Our target today is BssR, the biofilm formation regulatory protein from Enterobacteriaceae, and our binder is a nanobody.

Target sequence: MISDRVRHDLLKKTIIAKVDLMAYLQLRKAKGYMSVAESHYLRDNLFDLCKEYRRHYALLKQTQKSTELAAFTQCLDALSGAAVCLMTGQHDCPLYITVDAEKLERAIITLQRCTHLLSDLRKPAEA
Starting nanobody: QVQLVESGGGSVQAGGSLRLSCAASGTTSSTYVFGWFRQAPGKEREGVAALSPEFDLTYYADSVKGRFTVSLDNAKNTVYLQMNSLKPEDTALYYCAAGNFGLLLARFESGYAYWGQGTQVTVSA

A model of the two together, with the target as the first chain:
């Protein structure tokens, strides 16, 4: 089932991205800044995932319930917002960036909620 | 509290193979990413390979793809780096590292909380 594989792959990659964003935020809060190299590498991977969402959107629209499609759309919006956040921070020098920790945290909260919803909707009902 | 000890380094001619080991002890978890880094003389330390047991995923630097393989033996709590088709450019001090993140940052040192002491790999022409 191509739609099930696409859904599974997108959800897995989104969960991985969420975990990396959580780790990034923890370091950002502890240090007050992050390297541009780390921030832009994470940004690039997030934008690549957004492209995958857009590539498969028509298939998801055809095959997912409206609640699941809404959750995927929220994931896409949060990933895009986080990626923009990783490149729009304050620079004290060319090698370091200070991203907006509150904006990034809000994106992570959205990802936690929507990925949890998508994971639960795939569980078969038990007795 | 994770402790990491590398072994298996040595000297080999170009085209040869070596297998590095990283024995992990202490409180380990399937959520840790294990990474291999290397530092050649006069260069900055760089990420080589990483493995996420939780997501069953691996990362390889472009310079080593197809030649190096990272794996985990859960029974022994040991991470391996199999290095085939070795080149003089692979000469470096190799480090094992562990951290708790999702793999996208695996090439960068900042997320790794635990580090080994390193093992030397020397590849002669």
């Amino acid at each position: 089932m191509i739609s099930d594989r696409v859904r599974h792959d997108l959800l897995k990659k989104t969960i991985i991205a969420k975990v990396d964003l959580m780790a990034y935020l923890q370091l950002r809060k502890a240090k007050g800044y992050m390297s541009v190299a780390e921030s832009h590498y994470l940004r690039d991977n997030l934008f690549d995932l957004c492209k995958e969402y857009r590539r498969h959107y028509a298939l998801l629209k055809q095959t997912q319930k409206s609640t699941e499609l809404a959750a995927f759309t929220q994931c896409l919006d949060a990933l895009s917002g986080a990626a923009v956040c990783l490149m729009t921070g304050q620079h004290d020098c060319p090698l370091y960036i200070t991203v907006d920790a509150e904006k990034l945290e809000r994106a992570i909260i959205t990802l936690q909620r929507c990925t949890h919803l998508l994971s639960d909707l795939r569980k078969p009902a038990e007795a | 509290q994770v402790q990491l000890v590398e072994s298996g380094g040595g000297s080999v001619q170009a085209g040869g193979s070596l297998r590095l080991s990283c024995a992990a002890s202490g409180t380990t978890s399937s959520t840790y990413v294990f990474g291999w880094f290397r530092q050649a003389p006069g260069k900055e330390r760089e990420g080589v390979a990483a493995l996420s047991p939780e997501f069953d995923l691996t990362y390889y630097a472009d310079s080593v793809k197809g030649r190096f393989t990272v794996s985990l033996d859960n029974a022994k709590n040991t991470v391996y780096l199999q290095m085939n088709s070795l080149k003089p450019e692979d000469t470096a001090l190799y480090y094992c590292a562990a951290g708790n993140f999702g793999l996208l940052l695996a090439r960068f040192e900042s997320g790794y909380a635990y580090w080994g002491q390193g093992t030397q790999v020397t590849v002669s022409a």

Everything I say about structure or binding comes from computed models of the complex and the scores given to their interfaces; nothing here is measured.

### Phe101Trp with Phe108Ile

Our first variant makes two replacements in CDR3, the nanobody's third binding loop: Phe101Trp and Phe108Ile, counting residues straight along the chain. Predicted affinity is far lower, so the starting design remains the best design so far. There, Phe101 only grazes the target's Val19, Asp20 and Ala23, while Phe108 lies against Ala37, Glu38 and Tyr41. With both changed, the model no longer places the nanobody reliably. Isoleucine lacks the aromatic ring that Phe108 offers Tyr41, which may matter, but the pair can't be separated.

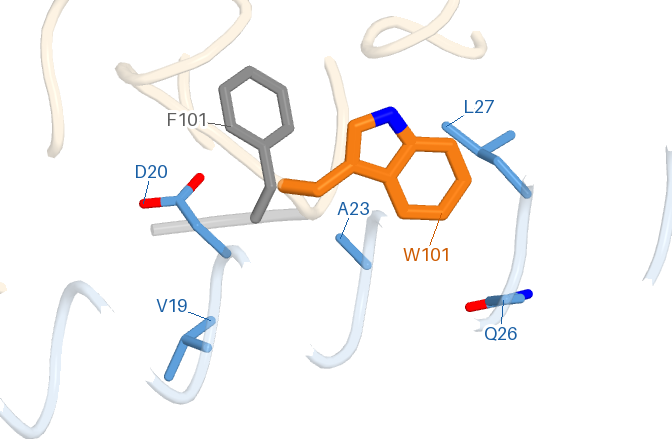
Phe101Trp laid onto the earlier pose, with the old side chain gray, the new one orange, and target residues including Val19, Asp20 and Ala23 blue. Dashes in these pictures mark polar contacts in a single prediction; some don't hold up in repeat predictions, and the text doesn't count them.

### Gly102Ala

Now a single replacement next door, Gly102Ala, which adds just one methyl group. It is strongly disfavored by the calculation, and we keep the starting design. Gly102 hydrogen-bonds through its backbone to the target's Asp20. Ala102 loses that bond and rests on Val19 instead. Probably there is little room here for even a small side chain.

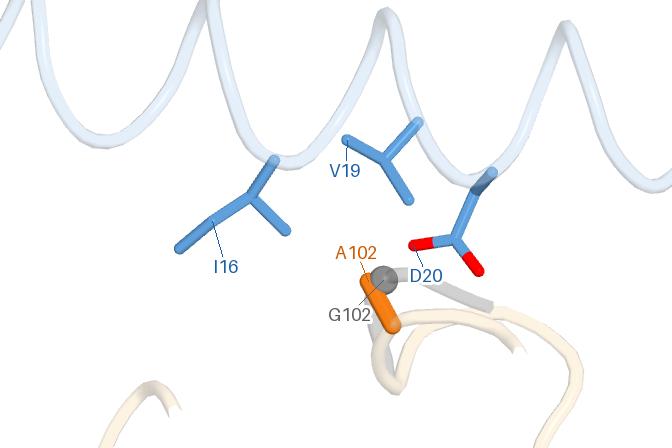
Gly102Ala beside target residues Ile16, Val19 and Asp20.

### Ser110Lys

Further along CDR3, the variant is Ser110Lys, a small polar residue exchanged for a long, positively charged one. It is a much poorer predicted binder, and the starting design stands. Ser110 hydrogen-bonds to the target's Glu38; with lysine, the modelled complex loses its dependable arrangement. Opposite charges should attract, so the lysine's charge doesn't explain this result, and neither do the contacts.

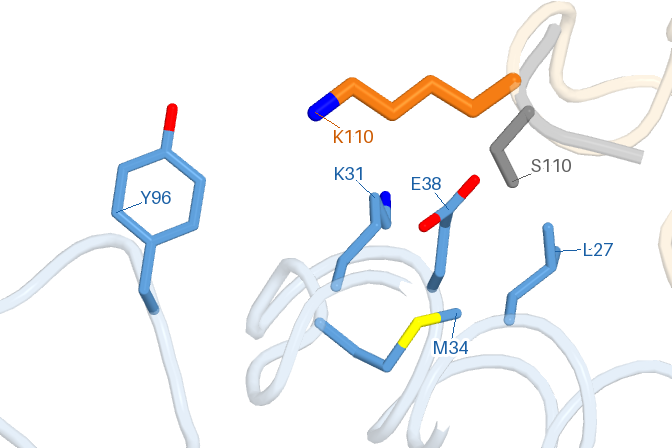
Ser110Lys near target residues Leu27, Lys31, Met34, Glu38 and Tyr96.

### Gly102Arg with Phe108Tyr

Two CDR3 replacements come together here: Gly102Arg and Phe108Tyr. The combination is computed to be very unfavorable, and is not carried forward. Gly102 gives up its place beside Asp20 to a large side chain, and Phe108 gains a hydroxyl where it meets Ala37, Glu38 and Tyr41. The model finds no trustworthy placement for either. Arginine's bulk at 102 is a plausible cause, though tyrosine may contribute.

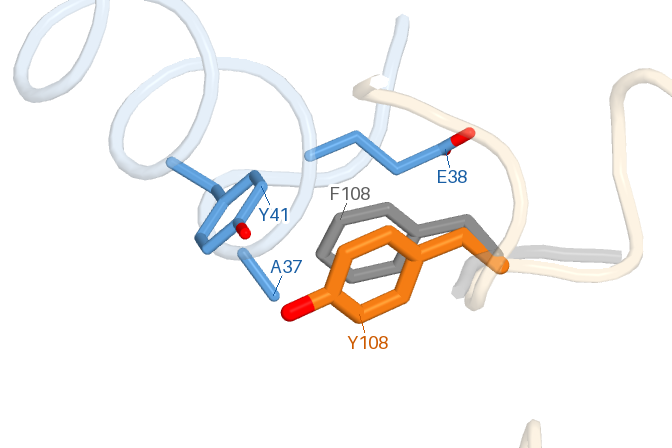
Phe108Tyr laid onto the earlier pose, facing target residues Ala37, Glu38 and Tyr41.

### Gly102Thr

Back to position 102, this time with Gly102Thr alone. Predicted affinity is again far lower, and the starting design survives. What's striking is how much Thr102 gains: it keeps the backbone hydrogen bond to Asp20, adds another to the same residue, and touches Val19. Nearby, however, Leu103 loses its backbone bond to Asp20 and Leu104 its contact with Ala17. Perhaps the added bulk disturbs its neighbors; more contacts don't mean a better score.

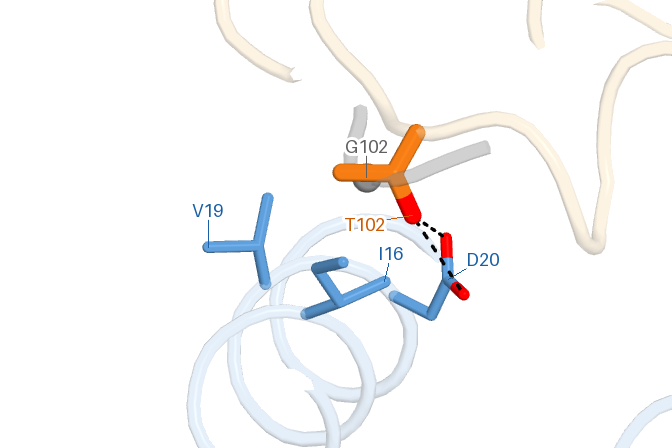
Gly102Thr beside target residues Ile16, Val19 and Asp20.

### Leu57Pro with Ser110Trp

This variant joins Leu57Pro, in the second binding loop (CDR2), to Ser110Trp in CDR3. The calculation rates it far below the starting design, which we therefore keep. Leu57 has only a marginal contact with the target's Ile16, whereas Ser110 bonds to Glu38. Neither new residue settles into a credible position. Tryptophan is much larger than serine and may not fit, but rigid proline could also be at fault.

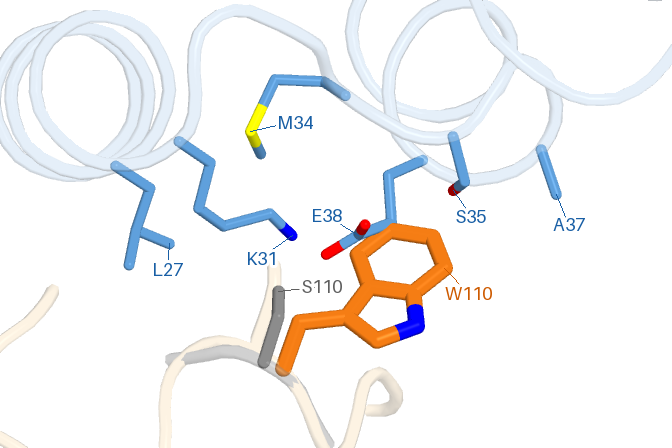
Ser110Trp laid onto the earlier pose, near target residues Leu27, Met34, Ala37 and Glu38.

### Leu103Gly with Gly111Phe

Here one CDR3 side chain disappears and another arrives: Leu103Gly and Gly111Phe. This is a better predicted binder, and it becomes the best design so far. Leu103 contributes a backbone hydrogen bond to Asp20, and Gly103 preserves it. Gly111 merely brushes Leu27, while Phe111 settles among Ala23, Tyr24, Leu27, Met34 and Glu38. A large aromatic ring suits that mostly nonpolar patch, a likely reason for the gain, though the two replacements are never tested apart.

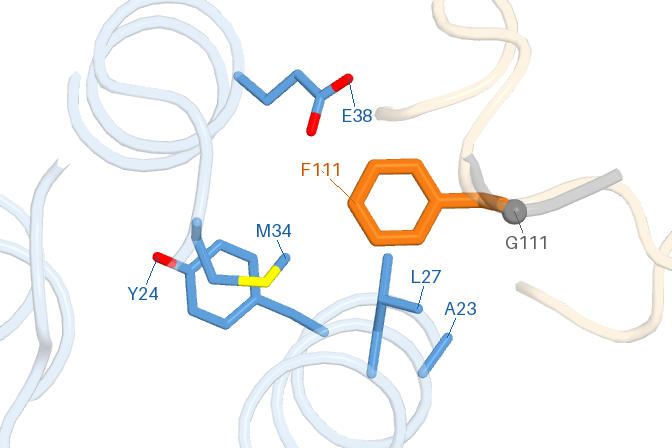
Gly111Phe among target residues Ala23, Tyr24, Leu27, Met34 and Glu38.

### Leu104Ser with Ser110Tyr

On that new background come Leu104Ser and Ser110Tyr. The pair is disfavored by the calculation, and we don't carry it forward. Leu104 lies against Ile16, Ala17, Asp20, Leu42 and Asn45. Ser104 gives up that packing, keeping the backbone bond to Asp20 and adding one from its side chain. Tyr110, meanwhile, loses serine's bond to Glu38 and has only slight contact there. Lost nonpolar surface may explain part of the drop, but the shares are unknown.

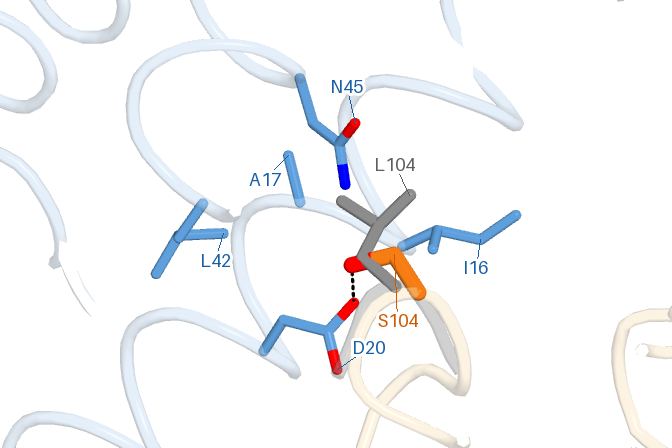
Leu104Ser near target residues Ile16, Ala17, Asp20, Leu42 and Asn45.

### Leu104Lys

Position 104 returns by itself, with Leu104Lys. Predicted affinity is about unchanged, and leucine stays. Lys104 abandons leucine's packing but keeps the backbone bond to Asp20 and reaches Tyr41. Gly102 loses its own bond to Asp20, while Leu105 gains one. Lysine's long carbon chain may compensate for the missing leucine, so a purely greasy side chain isn't strictly required.

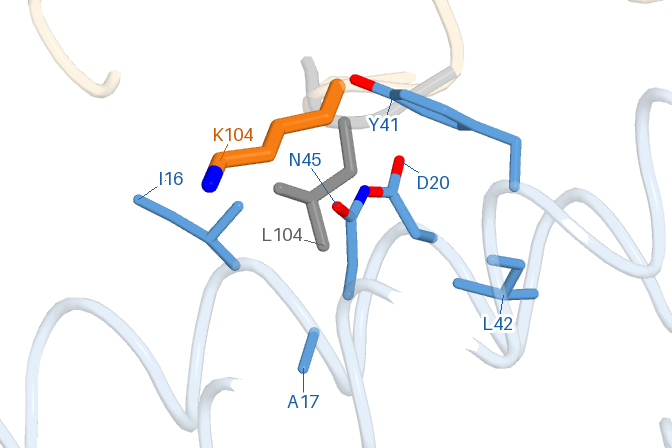
Leu104Lys near target residues Ile16, Asp20, Tyr41, Leu42 and Asn45.

### Gly102Tyr with Arg107Lys

Next, Gly102Tyr is paired with Arg107Lys, one positive charge exchanged for another. Together they make a much poorer predicted binder, and the best design so far is unchanged. Tyr102 retains the backbone bond to Asp20 and leans on Ile16 and Val19; Lys107 still meets Tyr41, as arginine does. In CDR2, Phe55 loses its contact with Ile15. Tyrosine's bulk may push the loops out of place, but this pair alone can't settle it.

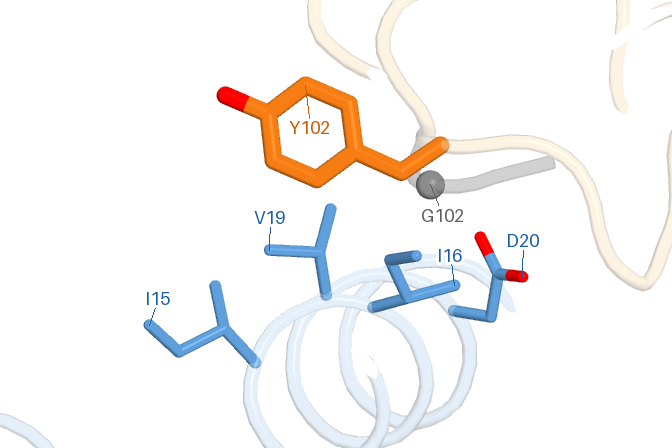
Gly102Tyr beside target residues Ile15, Ile16, Val19 and Asp20.

### Gly102His with Ser110His

Two histidines now enter CDR3 at once: Gly102His and Ser110His. The calculation strongly disfavors them, and neither is kept. His102 gives up the backbone bond to Asp20 and touches Val19 instead. His110 holds on to Glu38, both by hydrogen bond and by packing. The visible loss is therefore at 102, where size is again a reasonable suspect.

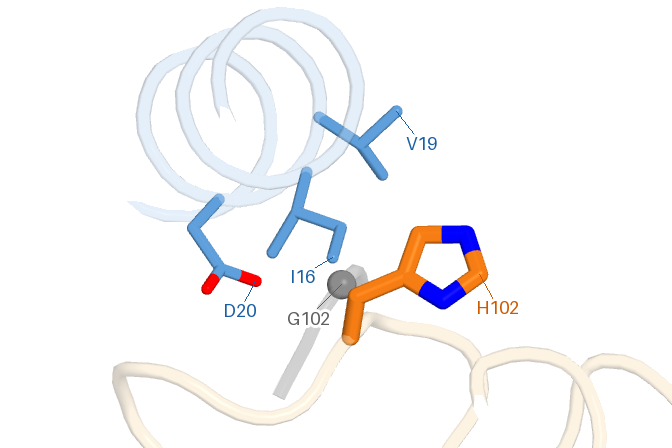
Gly102His beside target residues Ile16, Val19 and Asp20.

### Leu105Ala with Ser110Tyr

Leu105Ala trims one side chain while Ser110Tyr enlarges another. Predicted affinity falls a long way, so both are dropped. Leu105 packs on Asp20 and Leu42, and Ser110 bonds to Glu38; in the variant, neither position has a dependable pose. Alanine offers less nonpolar surface than leucine, a possible reason, but tyrosine's effect can't be subtracted.

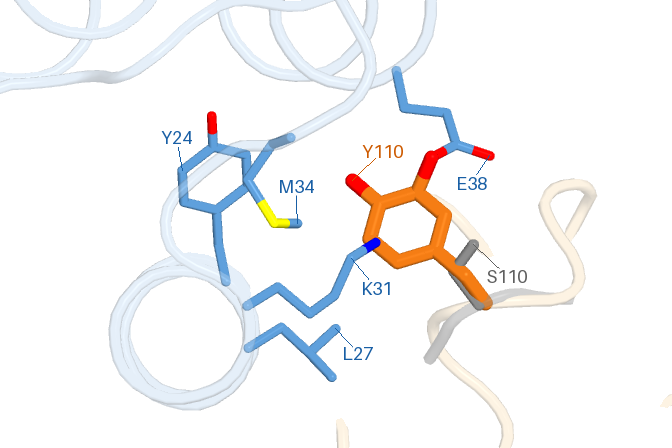
Ser110Tyr near target residues Tyr24, Leu27, Lys31, Met34 and Glu38.

### Arg107Lys

We meet Arg107Lys again, now without a partner. On its own it is computed to be favorable, and it joins the best design so far. Both side chains pack on Tyr41, and Phe108 recovers its contact with Ala37. That is a small difference, and it doesn't fully explain the gain. It does suggest that, in the earlier pair with Gly102Tyr, the tyrosine does the damage.

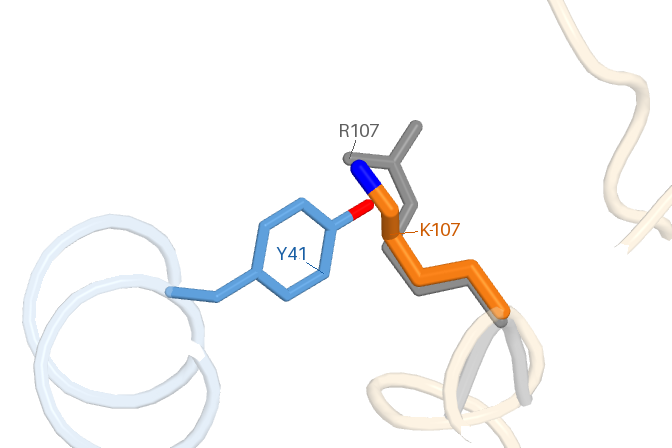
Arg107Lys against target residue Tyr41.

### Lys107Met

Same position, new question: Lys107Met keeps a long, flexible side chain but removes its charge. This is a poorer predicted binder, and lysine stays. Lys107 packs on Tyr41; Met107 makes no lasting contact with the target. A positive charge beside an aromatic ring is often favorable, which may be what methionine lacks.

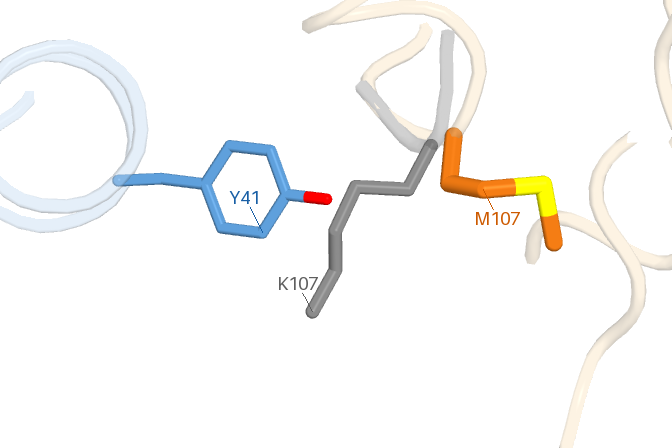
Lys107Met against target residue Tyr41.

### Phe111Leu

Phe111Leu swaps an aromatic side chain for a smaller nonpolar one. The calculation scores the two about equally, and phenylalanine is retained. Leu111 still packs on Ala23 and Leu27 but loses Tyr24, Met34 and Glu38. Leu104 and Leu105 shift slightly, picking up Leu42 and Glu38 respectively, while Leu105 leaves Asp20. Staying nonpolar may be enough here.

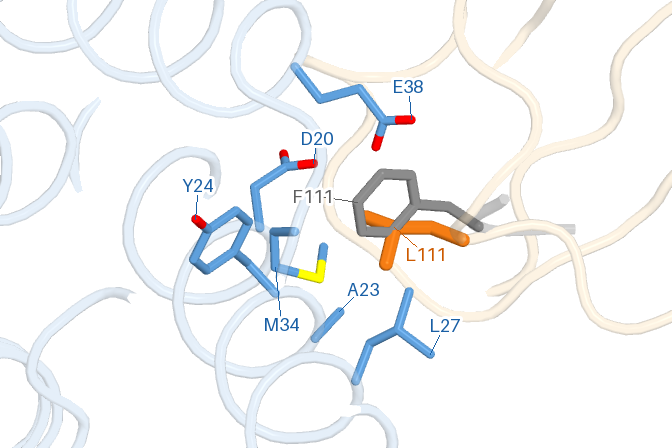
Phe111Leu among target residues Ala23, Tyr24, Leu27, Met34 and Glu38.

### Ser110Arg

Position 110 takes a positive charge once more, with Ser110Arg. Predicted affinity hardly moves, and serine remains. Arg110 replaces the hydrogen bond to Glu38 with a salt bridge and also packs on Leu27. The new attraction may simply balance what serine's bond supplies. Lysine fares far worse in the starting design, but that background differs, so the comparison is not clean.

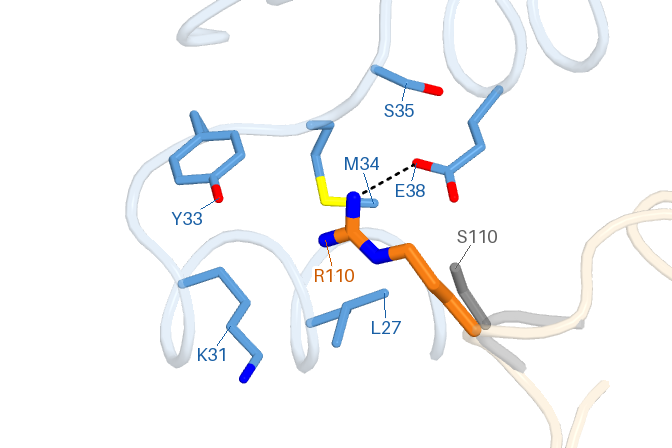
Ser110Arg near target residues Leu27, Lys31, Met34 and Glu38.

### Ser110His

Ser110His now appears without a change at 102. It is neither favored nor disfavored to any real degree, and serine is kept. His110 maintains the hydrogen bond to Glu38 and adds packing on it, which may be why the swap is tolerated. This also points to Gly102His as the costly half of the earlier histidine pair.

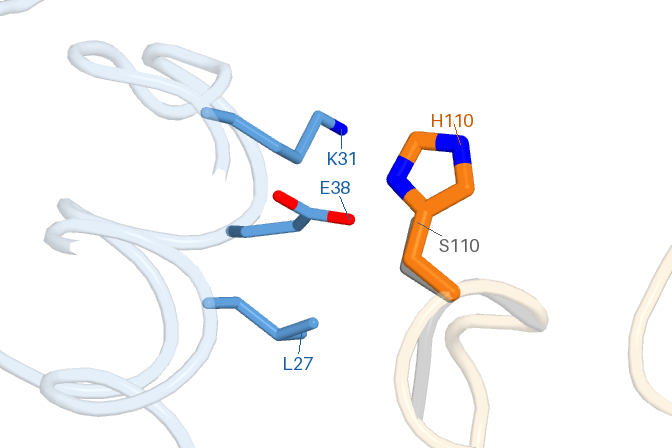
Ser110His near target residues Leu27, Lys31 and Glu38.

### Phe55Trp

Finally we move to CDR2, with Phe55Trp, one aromatic residue for a larger one. The computed result is level, and phenylalanine stays. Both residues make a backbone hydrogen bond to Lys12 and pack on Ile15 and Ile16; Trp55 also packs on Lys12. The shared nonpolar, aromatic character probably explains the tie.

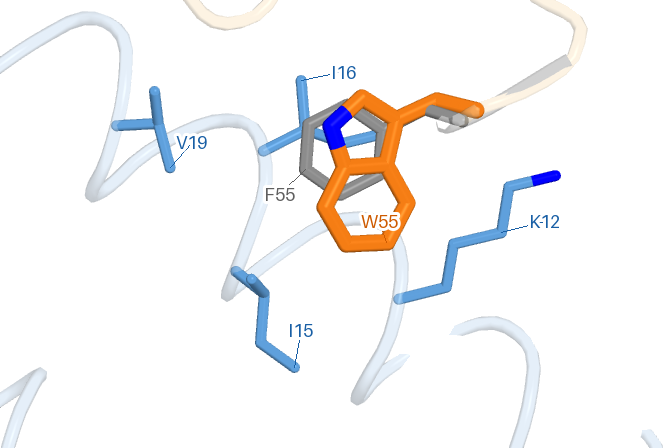
Phe55Trp near target residues Lys12, Ile15, Ile16 and Val19.

### What this target wants

The overall best design carries Leu103Gly, Gly111Phe and Arg107Lys, and is a far better predicted binder than the starting nanobody.

Final nanobody: QVQLVESGGGSVQAGGSLRLSCAASGTTSSTYVFGWFRQAPGKEREGVAALSPEFDLTYYADSVKGRFTVSLDNAKNTVYLQMNSLKPEDTALYYCAAGNFGGLLAKFESFYAYWGQGTQVTVSA

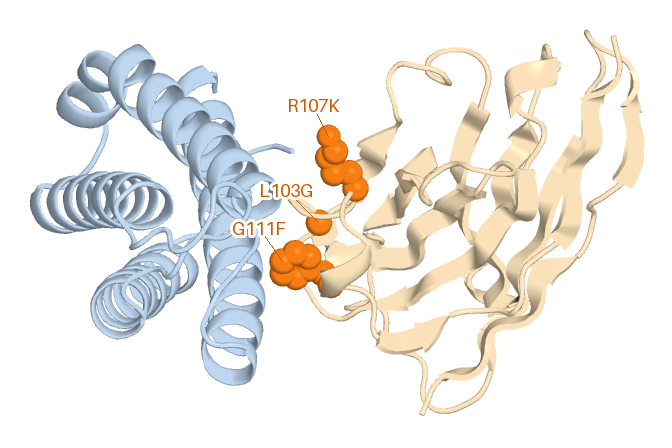
The whole final complex, with the target pale blue, the nanobody pale orange, and the side chains that differ from the start shown as orange spheres.

The clearest lesson is at 102, beside Asp20: the predictions favor glycine. Alanine and threonine each fail alone, and arginine, tyrosine and histidine fail in pairs, so avoid any side chain there.

Around Ala23, Leu27 and Met34, they favor a nonpolar residue at 111, phenylalanine or leucine. Glycine at 103 arrives with that phenylalanine, so its own value is unknown. At 55, against Ile15 and Ile16, a large aromatic works, whether phenylalanine or tryptophan.

Facing Tyr41, position 107 favors lysine over arginine, and either over losing the charge to methionine, since that replacement costs more than a tie. Phe108 shares this surface; isoleucine and tyrosine fail there, but only in company.

At 104, leucine and lysine score alike, while serine does worse in a pair. Leucine at 105 looks worth keeping, though alanine is tested only alongside another change.

Opposite Glu38, position 110 favors a side chain that can bond to it: serine, histidine or arginine. Be wary of lysine, which fails in the starting design, and of tryptophan and tyrosine, which appear only in losing pairs.